Sequence changes in a minibinder against a Papaver J domain-containing protein

Target, a J domain-containing protein from Papaver: MLEKQNEKEERVKQDLLAKKELARKEEEEQKQRELQEEMERAKQDRSAIKNENLEQEIRERQEKRVKKERERQKREQEDAAEKQRIQDEVETTLRERIRGCNDLTSVLRRFGFSVPPGATEQEILKISKKVAYMKLHPDRTINLPLYGRIEAQEKMKIIQYTSQLESGDYRSTRENEDY

Starting minibinder: MSDSPSALARKQYRYAIRQARRGSDQYRDAMEFARRYLTSPASRALLELAERIIDRIVERRAQ

Predicted starting complex, target first:
Amino acid sequence: MLEKQNEKEERVKQDLLAKKELARKEEEEQKQRELQEEMERAKQDRSAIKNENLEQEIRERQEKRVKKERERQKREQEDAAEKQRIQDEVETTLRERIRGCNDLTSVLRRFGFSVPPGATEQEILKISKKVAYMKLHPDRTINLPLYGRIEAQEKMKIIQYTSQLESGDYRSTRENEDY
Amino acid sequence: MSDSPSALARKQYRYAIRQARRGSDQYRDAMEFARRYLTSPASRALLELAERIIDRIVERRAQ
Repeated sequence: MLEKQNEKEERVKQDLLAKKELARKEEEEQKQRELQEEMERAKQDRSAIKNENLEQEIRERQEKRVKKERERQKREQEDAAEKQRIQDEVETTLRERIRGCNDLTSVLRRFGFSVPPGATEQEILKISKKVAYMKLHPDRTINLPLYGRIEAQEKMKIIQYTSQLESGDYRSTRENEDY
Repeated sequence: MSDSPSALARKQYRYAIRQARRGSDQYRDAMEFARRYLTSPASRALLELAERIIDRIVERRAQ
């Protein structure tokens, strides 16, 4: 009878110790889960900041690209305006230089090209074609500054127009529609 | 089929030059017609040049 009561008391003590050990294990597991959750939240926060920084970099690159395109367009407008101003000046200047000309020979000489005295009409036409092709053509003037390129083109147009009038040949092309 | 106004004017000046070389008075009508189409500042220098060419031809033929 007494032995059974001692055995019962020993089981109660072992059950209490087992409950305490289980409670310690649960508390430790709870602390590990809380630490894991804290580390996961910190990882997510770093990832969110990284993504926000990436989005800001993309936005800044896009803004820089838009600004660069606006500056290019503004420069293109300024260049077009300068080209038109030079075109008007060249047309005015060349119109004055051919004042009083009455043949292809006088036009060629006013533009600074040699025409031999006594040259025949066929010789003068040949000289005009040679000058237009060899001296004034856009392919031959590509290295000149803008003023020089525009001036050469206008001289070529005037020479070709005068040549077409005197030869009796007429050919309408897109390049000649302004004249 | 259809020519620009400046192309029509250039045609008339070439016709006027041919008529002036032949001694025909028809060059005058062609010049007047061409002047009506060449109103832009860009064509004015070429208009004046073409008319001086015609005047030279008429003057030389009268000699």

All structures and changes in binding described here come from computation, not experiment.

1. The first mutant changes binder lysine 11 to tryptophan, isoleucine 17 to phenylalanine and arginine 44 to serine. Of these, only Ile17 steadily touches the target, at Leu165. Predicted affinity falls relative to the starting design, which remains the reference. Phe17 still meets Leu165, but binder Arg10 and Leu46 each lose a hydrogen bond, suggesting a disturbance beyond the changed sites.

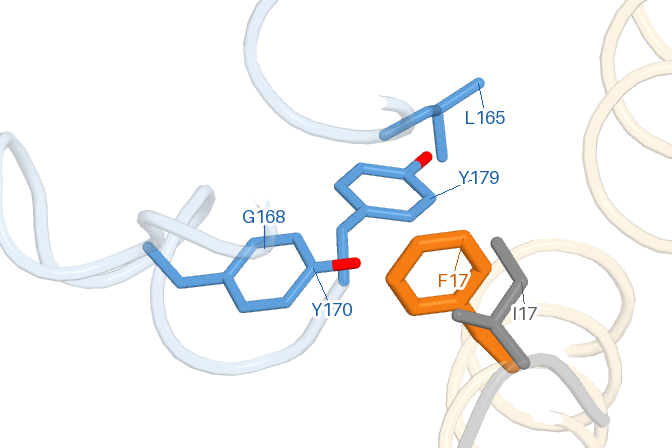
Isoleucine 17 (old side chain, gray) to phenylalanine (new, orange), with target Leu165 and Tyr170 (blue). The close-ups each come from a single predicted structure, whose polar contacts are dashed; only those that persist from model to model count as bonds in the text.

2. Alanine 50, which grazes target Tyr161 and Leu165 from helix 3, changes to valine. Computed binding goes down. Valine only brushes Leu165 and the binder shifts, perhaps because a short, branched side chain fits poorly here.

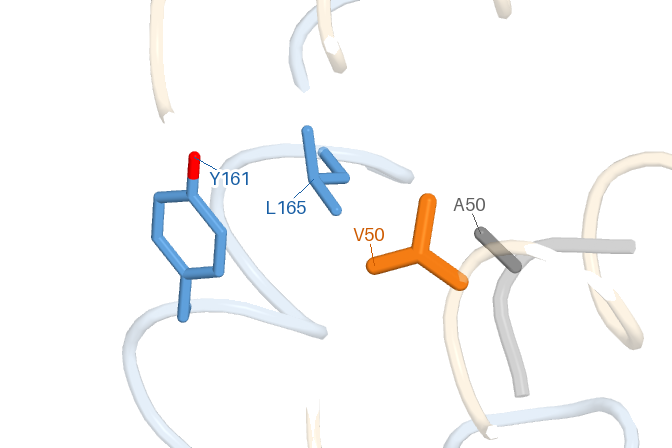
Alanine 50 to valine, with target Tyr161 and Leu165.

3. Arginine 10 changes to isoleucine, leucine 46 to valine and alanine 50 to leucine. Arg10 and Leu46 lie against target Tyr161 and Tyr179 and supply hydrogen bonds, while Ala50 makes little contact. The predicted effect is negative. No reliable binding geometry emerges to explain it.

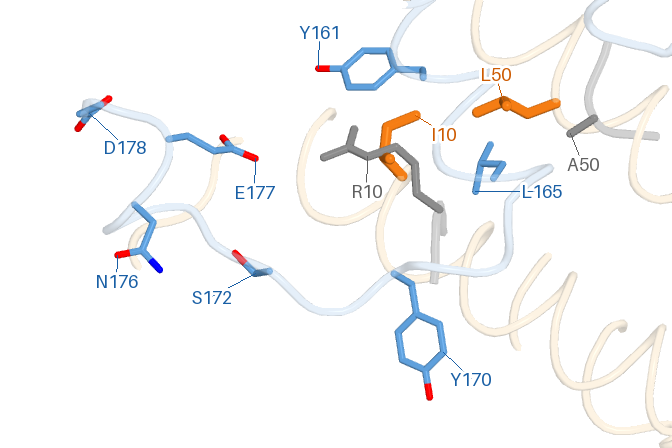
Arginine 10 to isoleucine and alanine 50 to leucine, with target Tyr161 and Leu165.

4. This mutant changes alanine 42 to arginine, alanine 50 to methionine and arginine 60 to glutamate, all helix 3 positions with little or no target contact. Predicted affinity rises, and the mutant becomes the reference. In a shifted pose, Arg42 hydrogen-bonds to target Gln84 and Gln87, Met50 rests on target Leu165, and Glu60 has no steady partner. The longer reach at 42 and 50 may help, though their effects cannot be separated.

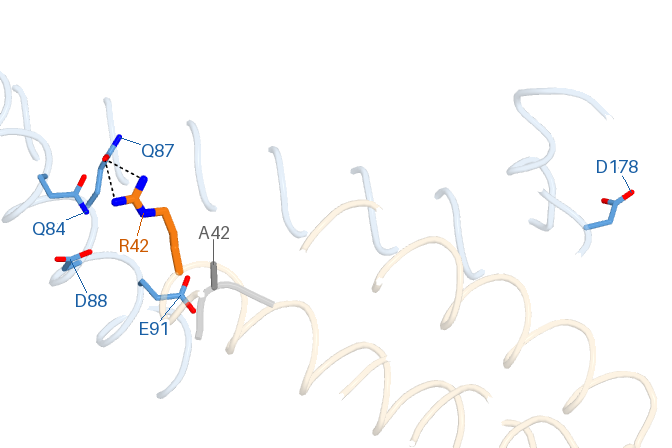
Alanine 42 to arginine, with target Gln84, Gln87 and Asp88.

5. Arginine 18 changes to leucine, glutamate 48 to aspartate and arginine 52 to lysine. Arg18 touches target Tyr170, Glu48 forms a salt bridge with target Arg95, and Arg52 hydrogen-bonds to the target backbone at Ile98 and Cys101. Computed binding drops sharply. The mutant cannot be placed with confidence; its shorter side chains may fail to reach those partners.

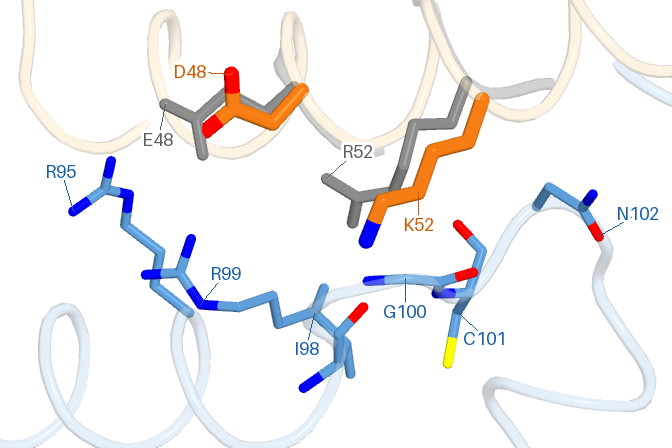
Arginine 52 to lysine and glutamate 48 to aspartate, with target Arg95, Ile98 and Cys101.

6. The changes are arginine 10 to lysine, proline 41 to arginine and methionine 50 to phenylalanine. The old residues meet target Tyr161, Glu91 (faintly) and Leu165, respectively. Predicted affinity is about the same, and the reference stays. Lys10 keeps Tyr161, Arg41 remains peripheral and Phe50 covers Tyr161 and Leu165. Hydrogen bonds lost at binder positions 42 and 44 may offset the added packing.

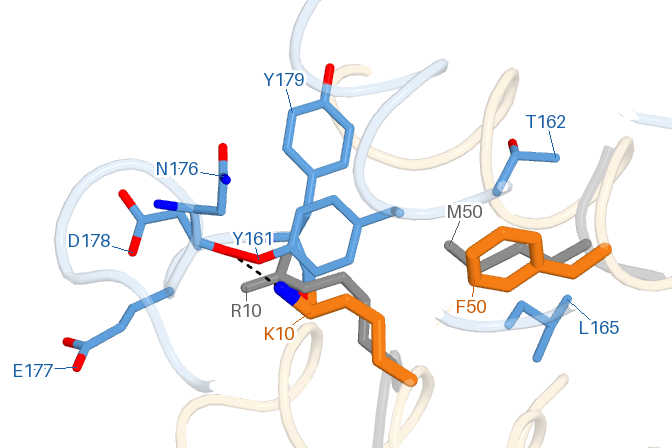
Arginine 10 to lysine and methionine 50 to phenylalanine, with target Tyr161 and Leu165.

7. Arginine 44 changes to glutamine. Its backbone hydrogen-bonds to target Glu91, and its side chain lies against the like-charged target Arg95. The mutant is predicted to bind more weakly. Gln44 makes no stable contact and binder Arg42 loses its bond to target Gln84, which may outweigh any relief of repulsion.

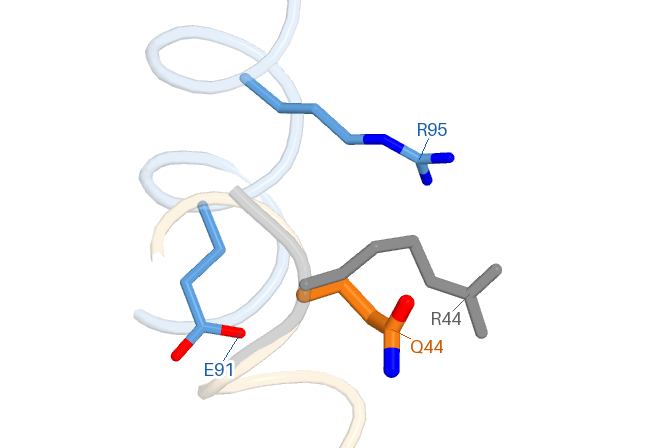
Arginine 44 to glutamine, with target Glu91 and Arg95.

8. Serine 6 to glutamate and isoleucine 17 to valine, both in helix 1, accompany arginine 44 to glutamine. Ser6 has no steady partner, Ile17 touches target Leu165, and Arg44 meets target Glu91 and Arg95. Computed binding goes up, and all three changes enter the reference. Glu6 forms a salt bridge with target Lys157 and lies against target Tyr161, while Val17 and Gln44 keep their predecessors' partners. Since Gln44 alone is unfavorable, the gain probably depends on helix 1, plausibly on the new charge pair.

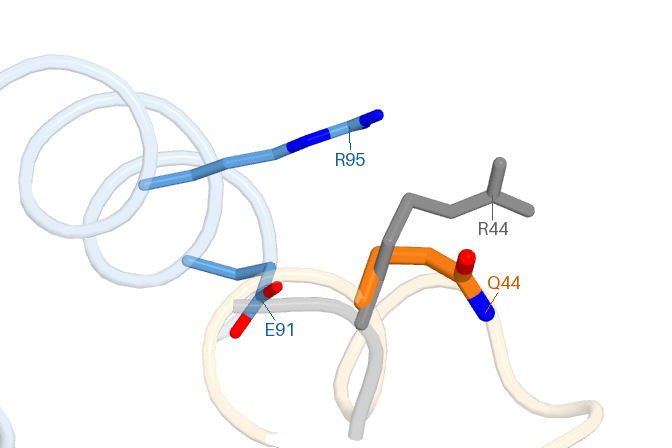
Arginine 44 to glutamine, beside target Glu91 and Arg95.

9. Arginine 52 changes to glycine. The arginine bonds to the target backbone at Ile98 and Cys101 and lies along Gly100 and Asn102 of the target loop. The predicted effect is strongly negative. Gly52 scarcely reaches Asn102, the binder moves, and its Glu6 salt bridge breaks. Arg52 appears to be an anchor, although glycine may also destabilize the helix.

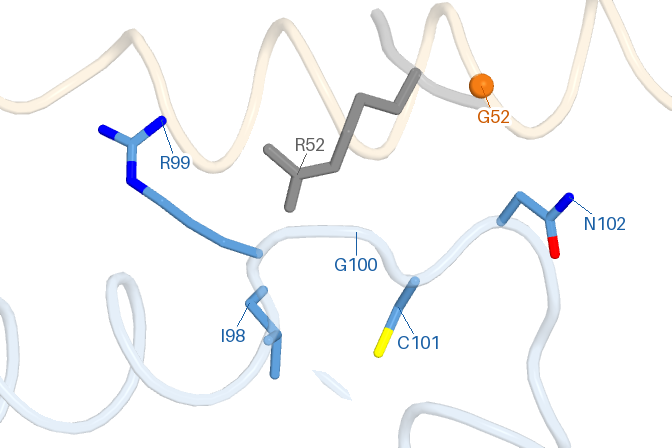
Arginine 52 to glycine, with target Ile98 through Asn102.

10. Arginine 10 changes to glutamine, arginine 42 to alanine and glutamate 59 to arginine. Arg10 bonds to target Tyr161, Arg42 engages target Gln84, Gln87 and Asp88, and Glu59 has no stable contact. Predicted affinity falls. Gln10 still holds Tyr161, whereas Ala42 and Arg59 only skim the target. Loss of the Arg42 polar network is a likely cause.

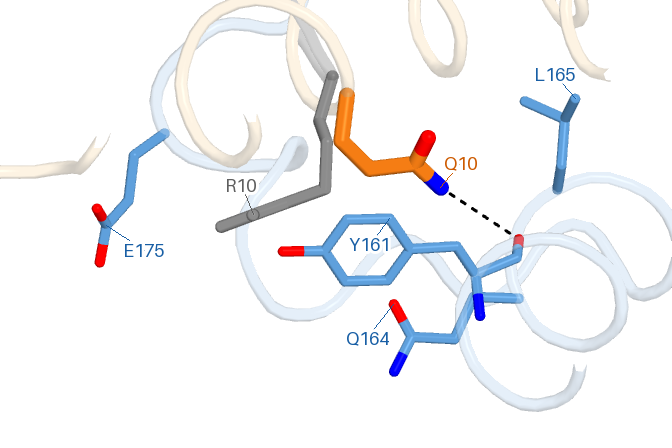
Arginine 10 to glutamine, with target Tyr161, Gln164 and Leu165.

11. This mutant changes arginine 14 to phenylalanine, isoleucine 53 to valine and arginine 56 to tyrosine. Arg14 touches target Tyr170; Ile53 sits against target Asn102, Thr162 and Leu165; and Arg56 links target Asn102 and Glu166. It is predicted to bind much more weakly. Its placement is uncertain, but tyrosine cannot replace the salt bridge to Glu166, which may contribute.

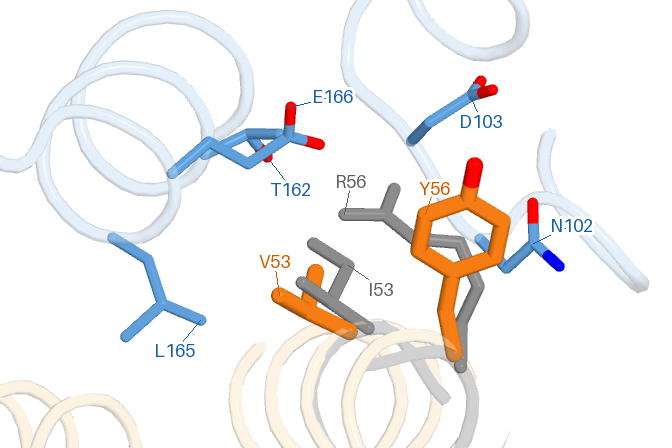
Isoleucine 53 to valine and arginine 56 to tyrosine, with target Asn102, Leu165 and Glu166.

12. Arginine 42 changes to serine, glutamine 44 to arginine and glutamate 48 to tyrosine. Arg42 pairs with target Asp88, while Gln44 and Glu48 meet target Arg95. Computed binding goes down steeply. Ser42 and Arg44 hardly engage. Tyr48 reaches target Arg95, Ile98, Arg99 and Gly100, but binder Arg52 loses its backbone bonds there. The new packing apparently cannot repay these bonds and two lost salt bridges.

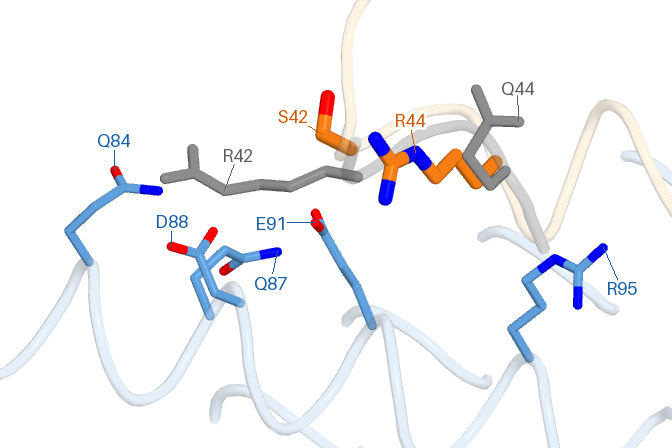
Arginine 42 to serine and glutamine 44 to arginine, with target Asp88, Glu91 and Arg95.

13. The changes are alanine 45 to phenylalanine, methionine 50 to glutamate and isoleucine 53 to arginine. Ala45 adjoins target Glu91 and Arg95, and the other two share target Thr162 and Leu165. Predicted affinity falls greatly. No dependable pose results; crowding at 45 and charges on a largely nonpolar patch are both possible causes.

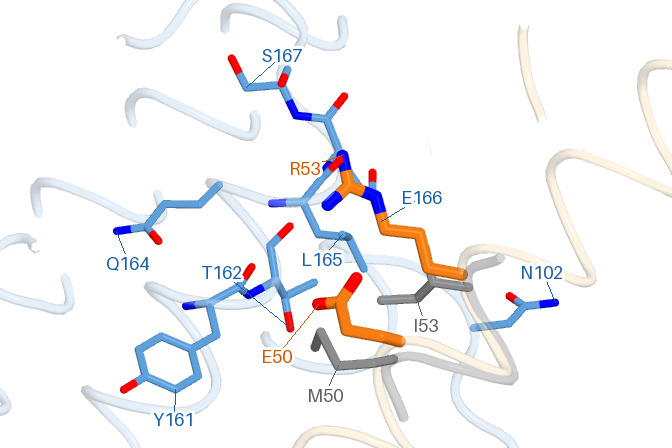
Isoleucine 53 to arginine and methionine 50 to glutamate, with target Thr162 and Leu165.

14. Arginine 21, which hydrogen-bonds from helix 1 to the backbone of target Glu166, changes to phenylalanine. The predicted effect is large and negative. The complex is not modelled confidently, but a phenyl ring cannot donate that bond, suggesting that the bond or the positive charge matters.

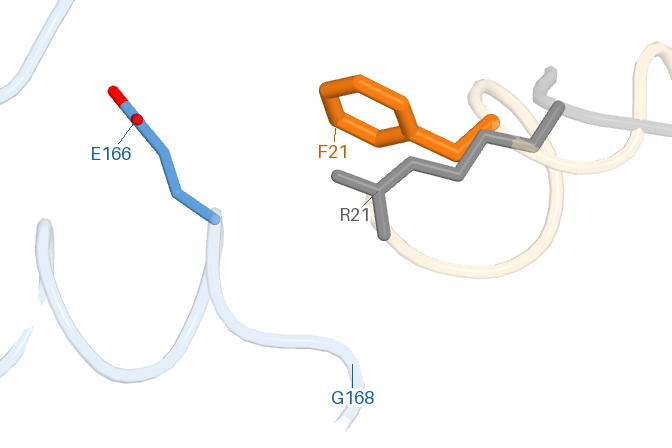
Arginine 21 to phenylalanine, with target Glu166 and Gly168.

15. Arginine 10, which lies against target Tyr161 and hydrogen-bonds to it, changes to methionine. The mutant is predicted to bind more tightly and becomes the reference. Met10 spans target Tyr161 and Leu165, and binder Arg14 gains a hydrogen bond to target Gln164. A flexible, uncharged side chain seems to suit this hydrophobic surface.

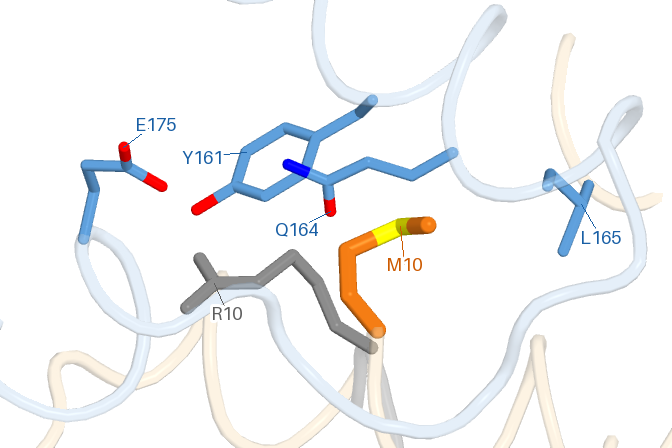
Arginine 10 to methionine, with target Tyr161, Gln164 and Leu165.

16. Arginine 42 changes to alanine, glutamine 44 to proline and glutamate 48 to aspartate. Arg42 engages target Gln84, Gln87 and Asp88, and the others contact target Arg95. Computed binding goes far down. Pro44 still touches Arg95 and Asp48 keeps the salt bridge, but Ala42 has no steady partner. The missing arginine and proline's strain on the helix may both contribute.

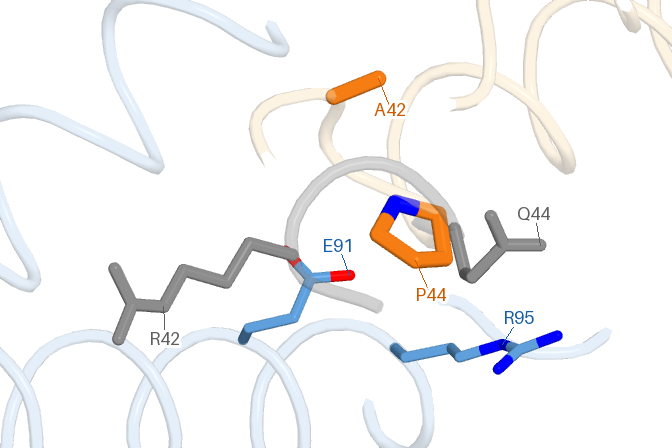
Arginine 42 to alanine and glutamine 44 to proline, with target Glu91 and Arg95.

17. This mutant changes methionine 10 to leucine, valine 17 to leucine and proline 41 to lysine. Met10 and Val17 share target Leu165, and Pro41 grazes target Glu91. Predicted affinity falls sharply. Leu10 meets target Tyr170 instead of Tyr161 and Leu165, while Leu17 and Lys41 make only glancing contact. Helix 1 probably fits the hydrophobic patch less well.

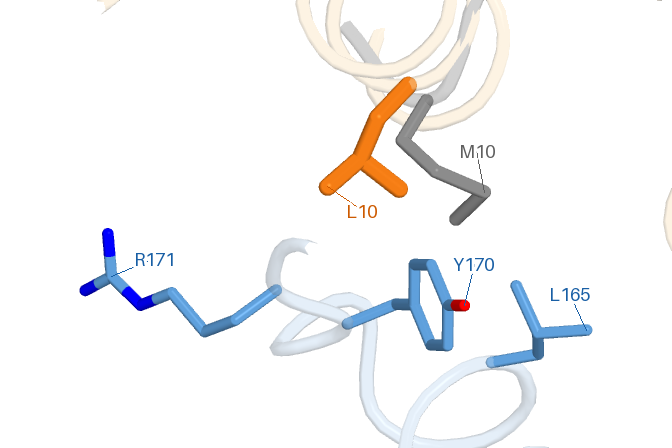
Methionine 10 to leucine, with target Leu165 and Tyr170.

18. Alanine 7 changes to serine, arginine 14 to tyrosine and arginine 42 to lysine. Ala7 brushes target Tyr161, Arg14 bonds to target Gln164, and Arg42 holds target Gln84, Gln87 and Asp88. The predicted effect is strongly negative. Ser7 and Tyr14 engage target Tyr170, and Lys42 keeps the Asp88 salt bridge. Losing the bonds to all three target glutamines may outweigh the new loop contacts.

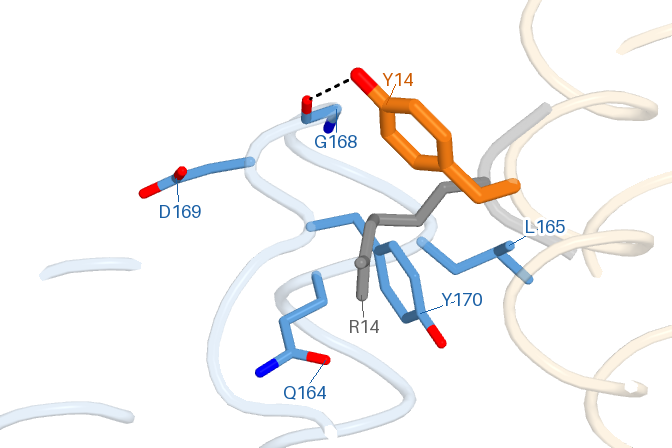
Arginine 14 to tyrosine, with target Gln164, Gly168 and Tyr170.

The best design is mutant 15, which also carries the changes of mutants 4 and 8. Its interface is confidently modelled, and it is predicted to bind far more tightly than the start.

Final minibinder: MSDSPEALAMKQYRYAVRQARRGSDQYRDAMEFARRYLTSPRSQALLELMERIIDRIVEERAQ

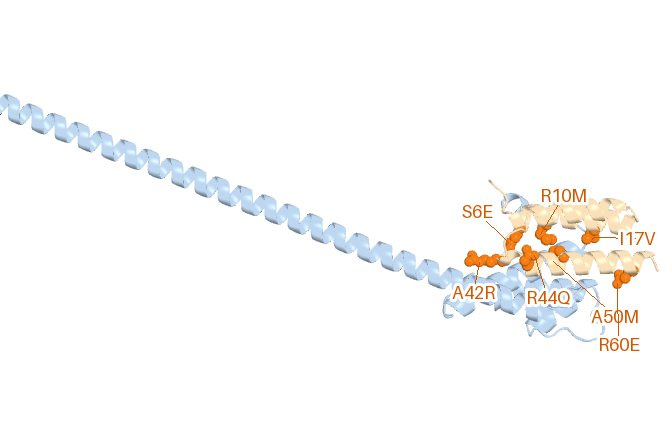
The final complex, with the target pale blue, the binder pale orange and side chains differing from the start as orange spheres.

The predictions favor nonpolar side chains over target Tyr161 and Leu165, supplied by binder Met10, Val17, Leu46, Met50 and Ile53, with Leu49 against target Ile98, Cys101 and Val107. Among the retained changes, only methionine at 10 shows a benefit as a single change.

Around this core, they favor binder arginines at 21 and 52 that bond to the target backbone, each supported by a single replacement. Combined changes also point to complementary charges: binder Glu6, Arg42, Glu48 and Arg56 opposite target Lys157, Asp88, Arg95 and Glu166, respectively. The predictions disfavor removing the anchoring arginines or placing valine at 50. Less certainly, they disfavor charges at 50 and 53, proline at 44, bulk at 45, and trading helix 1 contacts on the target helix for contacts on its Tyr170 loop.